Designing a minibinder for a Streptomyces hemerythrin-like protein

The target is a hemerythrin-like domain-containing protein from Streptomyces. Its site is a mostly helical surface, where tryptophan, methionine and valine side chains lie among polar and charged ones.

Target sequence: MRHREVRRDVYVRFLNQLLDAHHFIDQLWMEPLPSPVEPALRQLTEHVDQLWKTMHIIELEGPPDVAEVARSMAGLAYEEWDALKEYLEGSHGGEELHIRASGDWAQFVRRRAEKKEQLVERARRAVGGHLTAPD

Starting binder, 87 residues: MEERREILERALLYFDPFREAFGDDFTDEQFDALRERLEALRDDPGLDPDTTLNLDNIPPSLLPANSAARDELRRMFDIVAARLDAV

Folding the sequences together gives this model.
């Protein structure tokens, strides 16, 4: 019983961190490039680092099927960080940059959405209370 | 200031590949109806962004059934509306 409360708390923390990270990430994709870019990259790195830190706590708390998806989502955030870093540092290129970026963004959005559905489903089962939450 | 048109051209640029990425979650009719809302805001400065881009004002039949796709659509439209309000 206490173990399920700790699990619920860490899963909710991870989901809230994902929400905050994805909002900031979507602003970076869609809004004009910041100038200078370094503070935005630092903030992005902080978001990704927090996801990895909480993911490791989930690996300790389990169960393994939740931890697997959490690791996959933290890994995807790292991939997106890497892609955004290239776009933010590699060009002041204007319209051509945004044409390529919009396609990459859409693929990351699809991948995040798929993994988030898996995470929520598995986390609800793990805490034994998923029947009470609307979705 | 005519930054409104630039914001909406950028939004359309990001919206178009969204259809391909979520191809199984959108019908052509749903995509076209949502795209038309962005085009209408671009072409008619009298339309209110907060009303037009609020998913709660869009018939549910025009929205993807997948809740994660809807969440991402809402985030995109909210970002665009906030940009337009700042102008």
């Amino acid at each position: 019983m206490r173990h399920r409360e700790v699990r619920r708390d860490v899963y909710v923390r991870f989901l809230n961190q994902l929400l905050d990270a994805h909002h900031f990430i979507d602003q970076l994709w869609m809004e004009p490039l910041p100038s200078p870019v370094e503070p935005a990259l630092r903030q992005l790195t902080e978001h990704v680092d927090q996801l990895w830190k909480t993911m490791h706590i989930i690996e300790l708390e389990g169960p393994p099927d939740v931890a697997e998806v959490a690791r996959s989502m933290a890994g995807l955030a790292y991939e997106e960080w890497d892609a955004l870093k290239e776009y933010l540092e590699g060009s002041h290129g204007g319209e051509e940059l945004h044409i390529r970026a919009s396609g990459d963004w859409a693929q990351f959005v699809r991948r995040r959405a798929e993994k988030k559905e898996q995470l929520v489903e598995r986390a609800r089962r793990a805490v034994g209370g998923h029947l009470t939450a609307p979705d | 200031m005519e930054e409104r048109r630039e914001i909406l051209e950028r939004a359309l640029l990001y919206f178009d590949p969204f259809r391909e990425a979520f191809g199984d979650d959108f019908t052509d009719e749903q995509f076209d109806a949502l795209r038309e809302r962005l085009e209408a805001l671009r072409d008619d400065p009298g339309l209110d962004p907060d009303t037009t881009l609020n998913l709660d004002n869009i018939p549910p039949s025009l929205l993807p059934a997948n809740s994660a796709a809807r969440d991402e659509l809402r985030r995109m439209f909210d970002i665009v509306a906030a940009r337009l309000d700042a102008v």

The binder meets the site mainly through helices 1 and 4. All structures and outcomes here are computed from models of the complex, not measured. Each step makes one or two swaps in the binder and is compared with the parent sequence, the best design so far.

1. What happens with Arg10→Gln and Leu13→Ala, both in helix 1? Result: Predicted affinity is far lower, and the parent sequence stays. Before the swaps, both residues rest against target His98, and Leu13 also reaches target Ile99. The variant cannot be placed reliably on the target. Shorter side chains may leave this patch uncovered, but neither swap can be blamed alone.

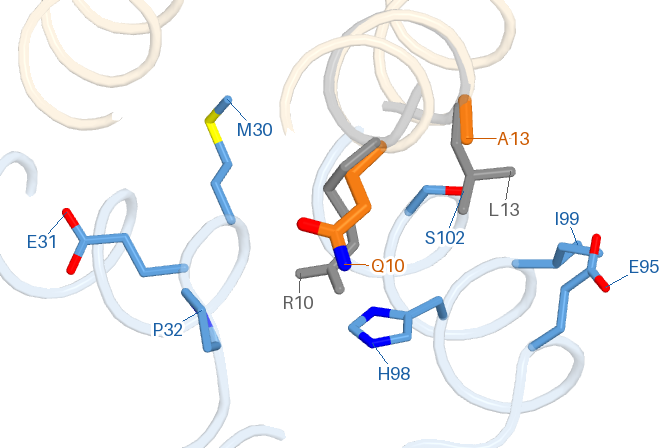
Arg10→Gln and Leu13→Ala near target His98, Ile99 and Ser102, with old side chains gray, new ones orange and target residues blue. Dashes in these pictures mark polar contacts in a single prediction; the description keeps to bonds found in a majority of the models.

2. How does Leu13→Ile fare alone? Result: Predicted binding is essentially unchanged, so leucine remains. Isoleucine keeps the packing against target His98 and Ile99 and the backbone hydrogen bond to Ser102, and adds contact with target Glu95. Either shape of hydrophobic side chain seems to fit here.

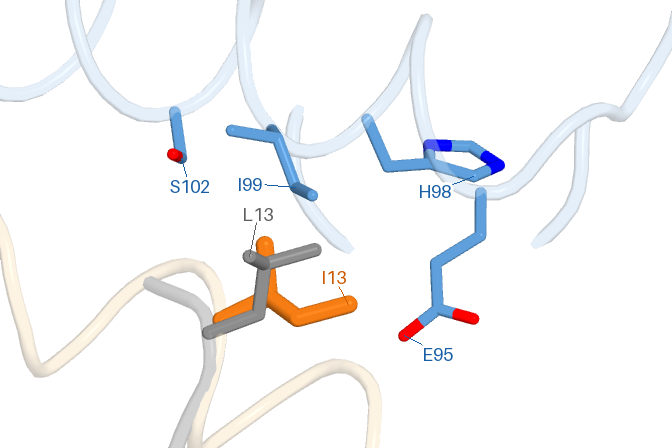
Leu13→Ile beside target Glu95, His98, Ile99 and Ser102.

3. What follows from Glu72→His and Ile79→His in helix 4? Result: The pair underperforms badly in silico and is dropped. In the parent sequence, Glu72 touches target Val109 and forms a salt bridge with Arg112, while Ile79 lies against target Asp26 and Gln27. The variant yields no trustworthy complex, so losing that charge pair or packing is only a possible cause.

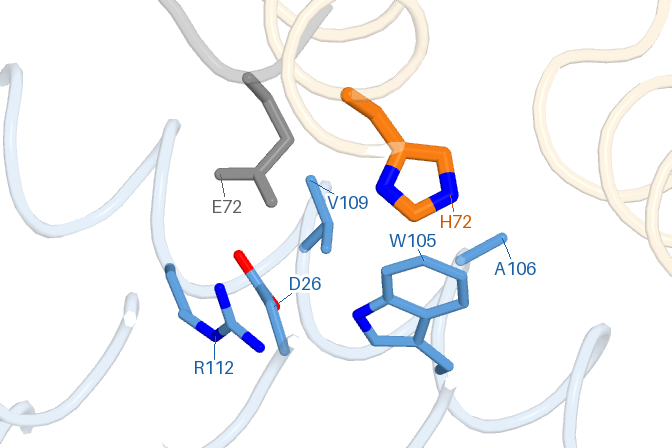
Glu72→His among target Asp26, Val109 and Arg112.

4. What do Arg10→Asn and Ala21→Trp do in helix 1? Result: Predicted binding is sharply reduced, and neither is kept. Binder Arg10 originally meets target His98, and the small Ala21 sits against target Ala106. Tryptophan may be too bulky for that space, or asparagine too short to replace arginine, but the new arrangement is too uncertain to tell.

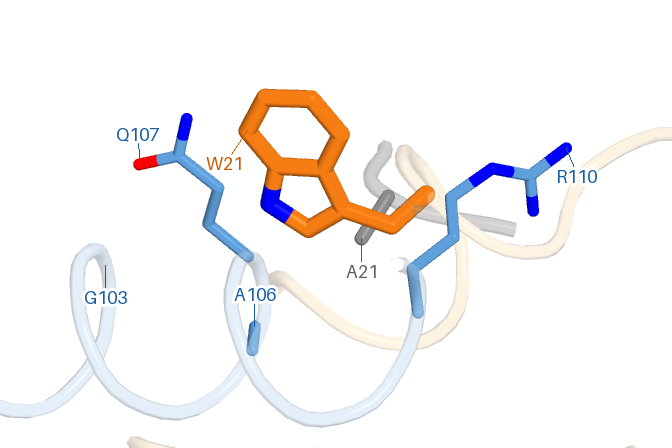
Ala21→Trp near target Ala106, Gln107 and Arg110.

5. How about Tyr14→Phe in helix 1 with Thr51→Asp in helix 3? Result: Predicted affinity is higher, and both swaps enter the parent sequence. Phenylalanine gives up tyrosine's hydrogen bond to the backbone of target Trp29 but still nestles among Trp29, Met30, Ala101, Ser102 and Trp105. Binder Arg10 leaves target His98 to touch Glu31 and hydrogen-bond to Tyr87. Binder position 51 has no lasting target contact before or after. The largely nonpolar pocket may prefer a ring without a hydroxyl, although neither swap is tested alone.

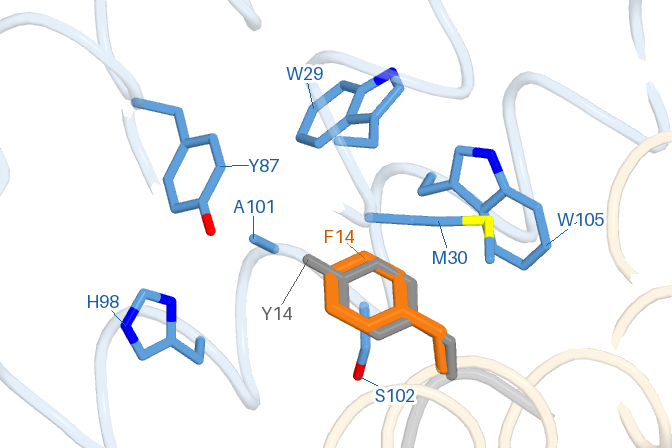
Tyr14→Phe among target Trp29, Met30, Ser102 and Trp105.

6. What comes of Phe22→Tyr in helix 1 and Arg75→Glu in helix 4? Result: Much lower predicted affinity rules the pair out. Binder Phe22 had covered target Val109, Arg110 and Ala113, while Arg75 lay along target His22 and His23 and formed a salt bridge with Asp26. No dependable placement emerges for the variant. Glutamate would plausibly repel Asp26, though the added hydroxyl could also contribute.

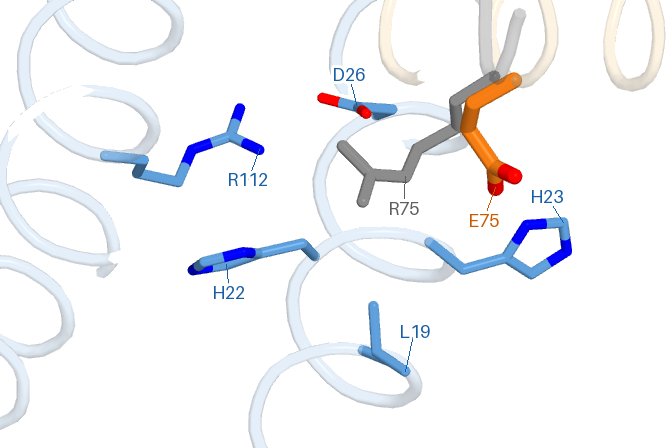
Arg75→Glu near target His22, His23, Asp26 and Arg112.

7. Does Met76→Ile in helix 4 make a difference? Result: Predicted binding is reduced, so methionine stays. Both side chains touch target Met30 and Trp105, so the contacts alone do not explain the drop. Perhaps the shorter, branched isoleucine fills the space less well.

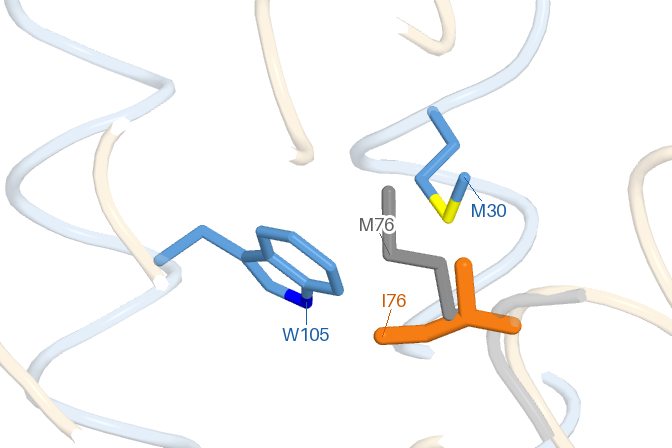
Met76→Ile beside target Met30 and Trp105.

8. What is the effect of Pro17→Ala in helix 1? Result: Predicted binding is greatly improved, and alanine is carried forward. Proline touches target Ser102, Gly103 and Ala106, whereas alanine touches only Ser102. Nearby, binder Arg10 trades target Glu31 for packing and a hydrogen bond with His98, and binder Leu13 settles against Ser102. Proline lacks the backbone hydrogen donor that a helix uses, so replacing it may let a more regular helix seat its neighbors better.

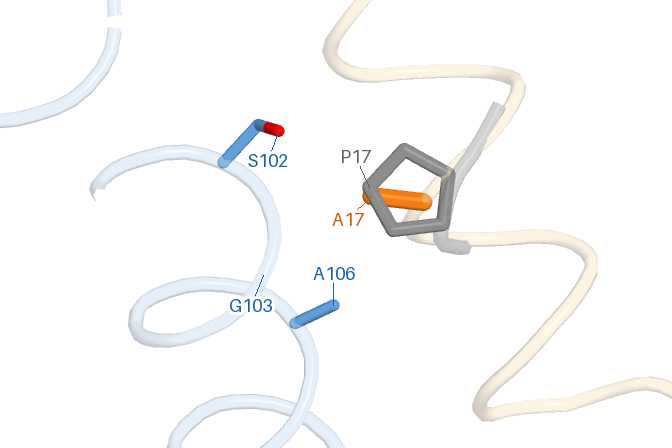
Pro17→Ala opposite target Ser102, Gly103 and Ala106.

9. How do Arg10→Lys and Phe14→Leu compare with the parent sequence? Result: They underperform in silico and are set aside. Lysine retains arginine's hydrogen bonds to target Tyr87 and the Trp29 backbone but loses those to His98 and the Met30 backbone. Leucine still meets target Met30, Ser102 and Trp105 but no longer Trp29. Either loss could account for the decline.

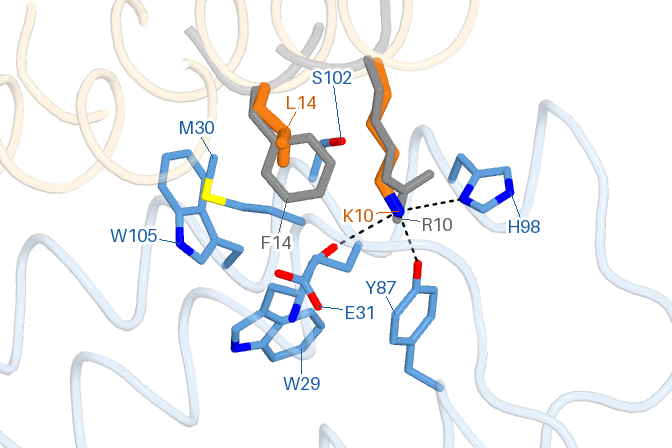
Arg10→Lys and Phe14→Leu with target Trp29, Met30, Tyr87, His98 and Trp105.

10. What does Ala68→Val do in helix 4? Result: Predicted affinity is about the same, and alanine is retained. Valine keeps the contact with target Glu117 and extends to Ala113. There appears to be room for a larger side chain, but little reward for it.

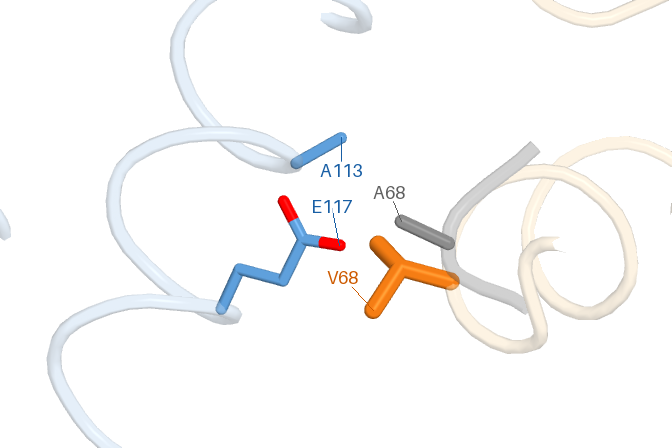
Ala68→Val beside target Ala113 and Glu117.

11. What if Ala17→Ser is combined with Glu72→Lys? Result: Predicted binding is greatly reduced, and both are discarded. Serine adds a hydrogen bond to target Ser102. Lysine turns a like-charge encounter with target Asp26 into a salt bridge and touches Trp105, but brings positive charge near Arg112. Binder Arg10 also loses its hydrogen bonds to the target backbone at Trp29 and Met30, and binder Phe22 loses target Ala113. These costs may outweigh the new bonds.

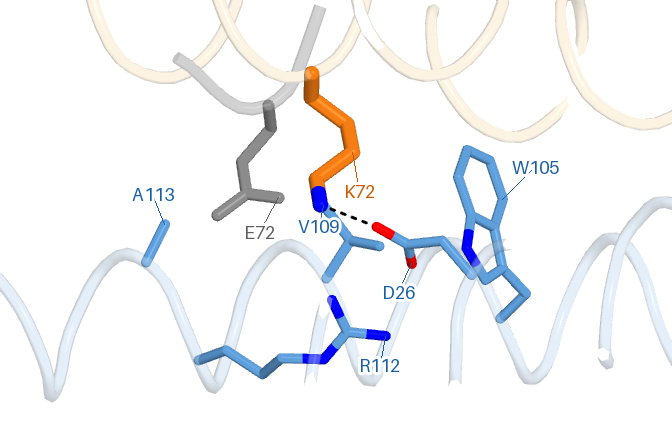
Glu72→Lys among target Asp26, Trp105, Val109 and Arg112.

12. Where do Phe22→Met and Val80→Thr lead? Result: Predicted binding is roughly unchanged, so the parent sequence stands. Methionine keeps contact with target Arg110 but gives up Val109 and Ala113, while binder position 80, in helix 4, only grazes target Met30 either way. The ring's broader coverage seems dispensable in this pairing.

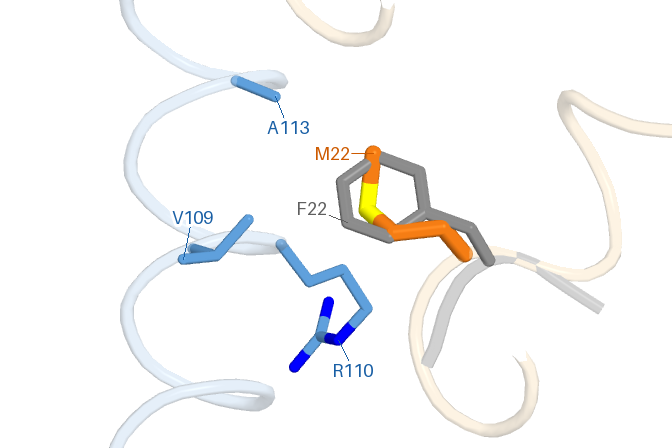
Phe22→Met beside target Val109, Arg110 and Ala113.

13. How does the design respond to Phe14→Trp and Glu72→Asp? Result: It underperforms by a wide margin in silico, and neither swap stays. Tryptophan meets the same target residues as phenylalanine, plus Ala101. Aspartate still touches target Val109 and is no longer close to Asp26. However, binder Arg10 loses its packing on target Met30 and its hydrogen bonds to the Trp29 and Met30 backbone. The larger ring may crowd Arg10, though the shorter acid could share responsibility.

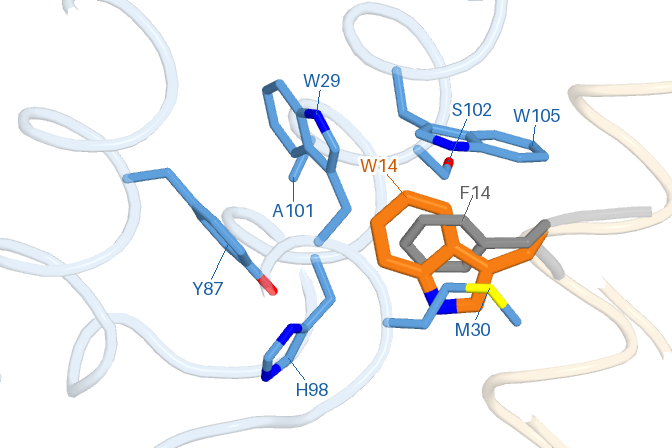
Phe14→Trp among target Trp29, Met30, Ala101 and Trp105.

14. What happens when Ala17→Pro accompanies Phe22→His? Result: Predicted affinity is much lower, and the pair is rejected. The parent sequence has Ala17 against target Ser102 and Phe22 against target Val109, Arg110 and Ala113; the variant's contacts cannot be modelled reliably. Restoring proline reverses step 8 and probably hurts, and the more polar histidine may add to the cost.

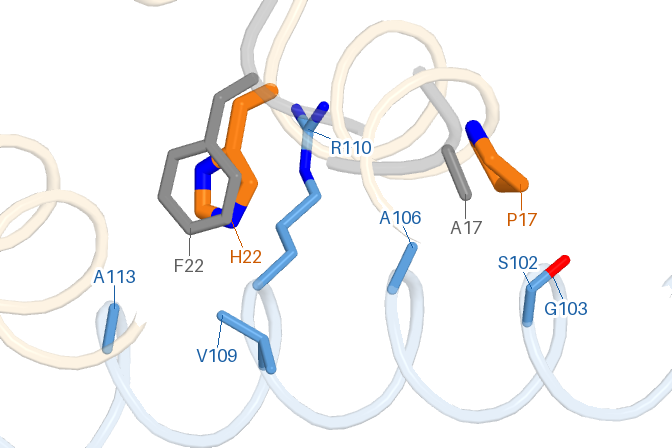
Ala17→Pro and Phe22→His near target Ser102, Ala106, Val109 and Arg110.

15. And Ala17→Ser with Ala68→Asn? Result: There is no appreciable change in predicted affinity, so both alanines remain. Serine again hydrogen-bonds to target Ser102, and asparagine touches target Glu117 as alanine does. Serine's tolerance here suggests that Glu72→Lys is the main liability in step 11.

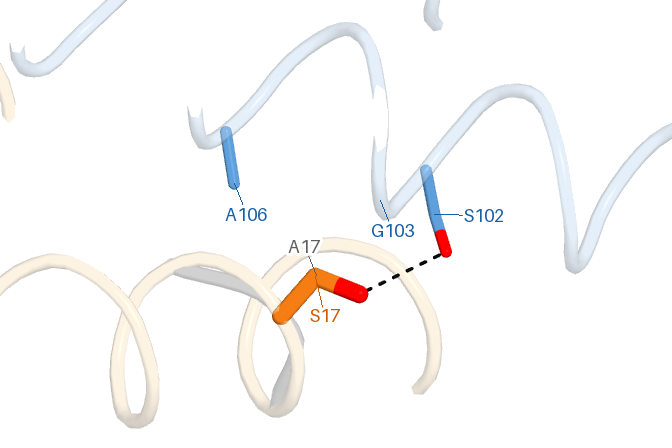
Ala17→Ser opposite target Ser102, Gly103 and Ala106.

16. What about Asp25→Val in helix 1 with Met76→Phe? Result: This pair outperforms the parent sequence in silico and is adopted. Valine only brushes target Arg110, and binder Asp24 takes over the salt bridge that Asp25 made there. Phenylalanine meets target Met30 and Trp105, as methionine does. A broad ring may fill this hydrophobic patch better than methionine or isoleucine, but the gain belongs to the two swaps together.

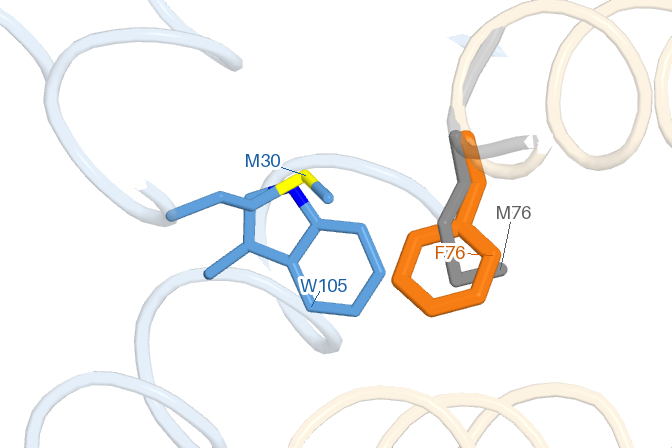
Met76→Phe beside target Met30 and Trp105.

17. What do Ala21→Ser in helix 1 and Asp71→Ser in helix 4 change? Result: Predicted binding stays about level, and neither is taken up. Ser21 keeps alanine's contacts and adds a hydrogen bond to the backbone of target Ala106. Ser71 loses the salt bridge to target Lys116 but replaces a like-charge approach to Asp135 with a hydrogen bond. Binder Arg75 now lies near the similarly charged Lys116. Gains and losses may cancel.

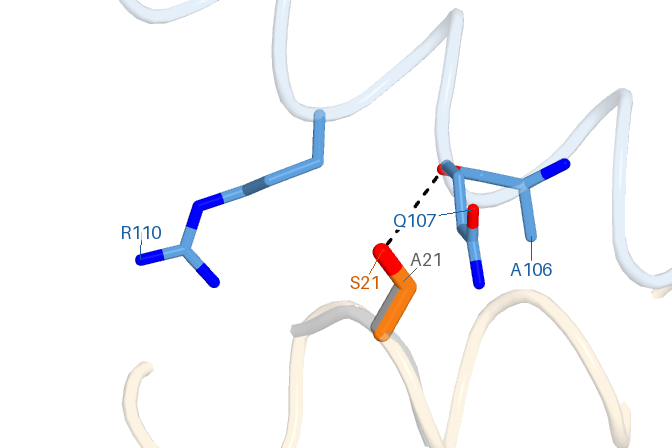
Ala21→Ser near target Ala106, Gln107 and Arg110.

The best design comes from step 16 and carries Tyr14→Phe, Pro17→Ala, Asp25→Val, Thr51→Asp and Met76→Phe. Its predicted affinity is far higher than the starting binder's, and its interface is modelled with confidence.

Final sequence: MEERREILERALLFFDAFREAFGDVFTDEQFDALRERLEALRDDPGLDPDDTLNLDNIPPSLLPANSAARDELRRFFDIVAARLDAV

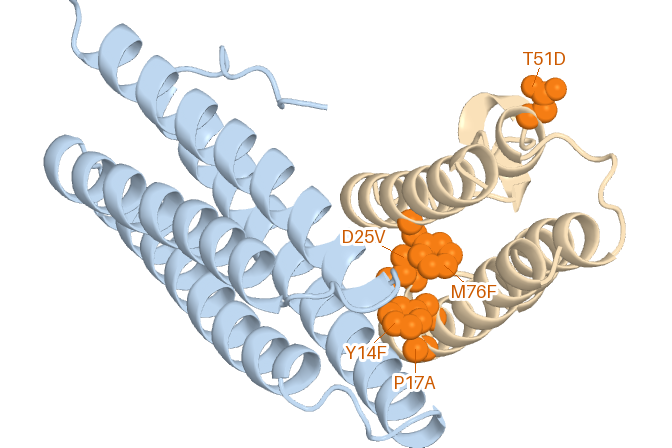
The final complex, with the target pale blue, the binder pale orange and side chains that differ from the start as orange spheres.

For this target, the predictions favor a hydrophobic center, with binder Phe14 and Phe76 against target Met30 and Trp105. Along binder helix 1, they favor arginine at 10 and leucine or isoleucine at 13 beside target His98, and small residues at 17 and 21 facing target Ser102 and Ala106. Around this center, the favored design pairs binder Asp24, Glu72 and Arg75 with target Arg110, Arg112 and Asp26, respectively. Binder positions 68 and 71 appear more forgiving, and 22 seems to accept methionine.

Single swaps argue against proline at binder position 17 and isoleucine at 76. With less certainty, because the swaps come in pairs, the predictions also disfavor reversing the charge at 72 or 75, shortening Arg10, placing leucine or tryptophan at 14, adding a bulky ring at 21, and putting polar rings at 22, 72 or 79.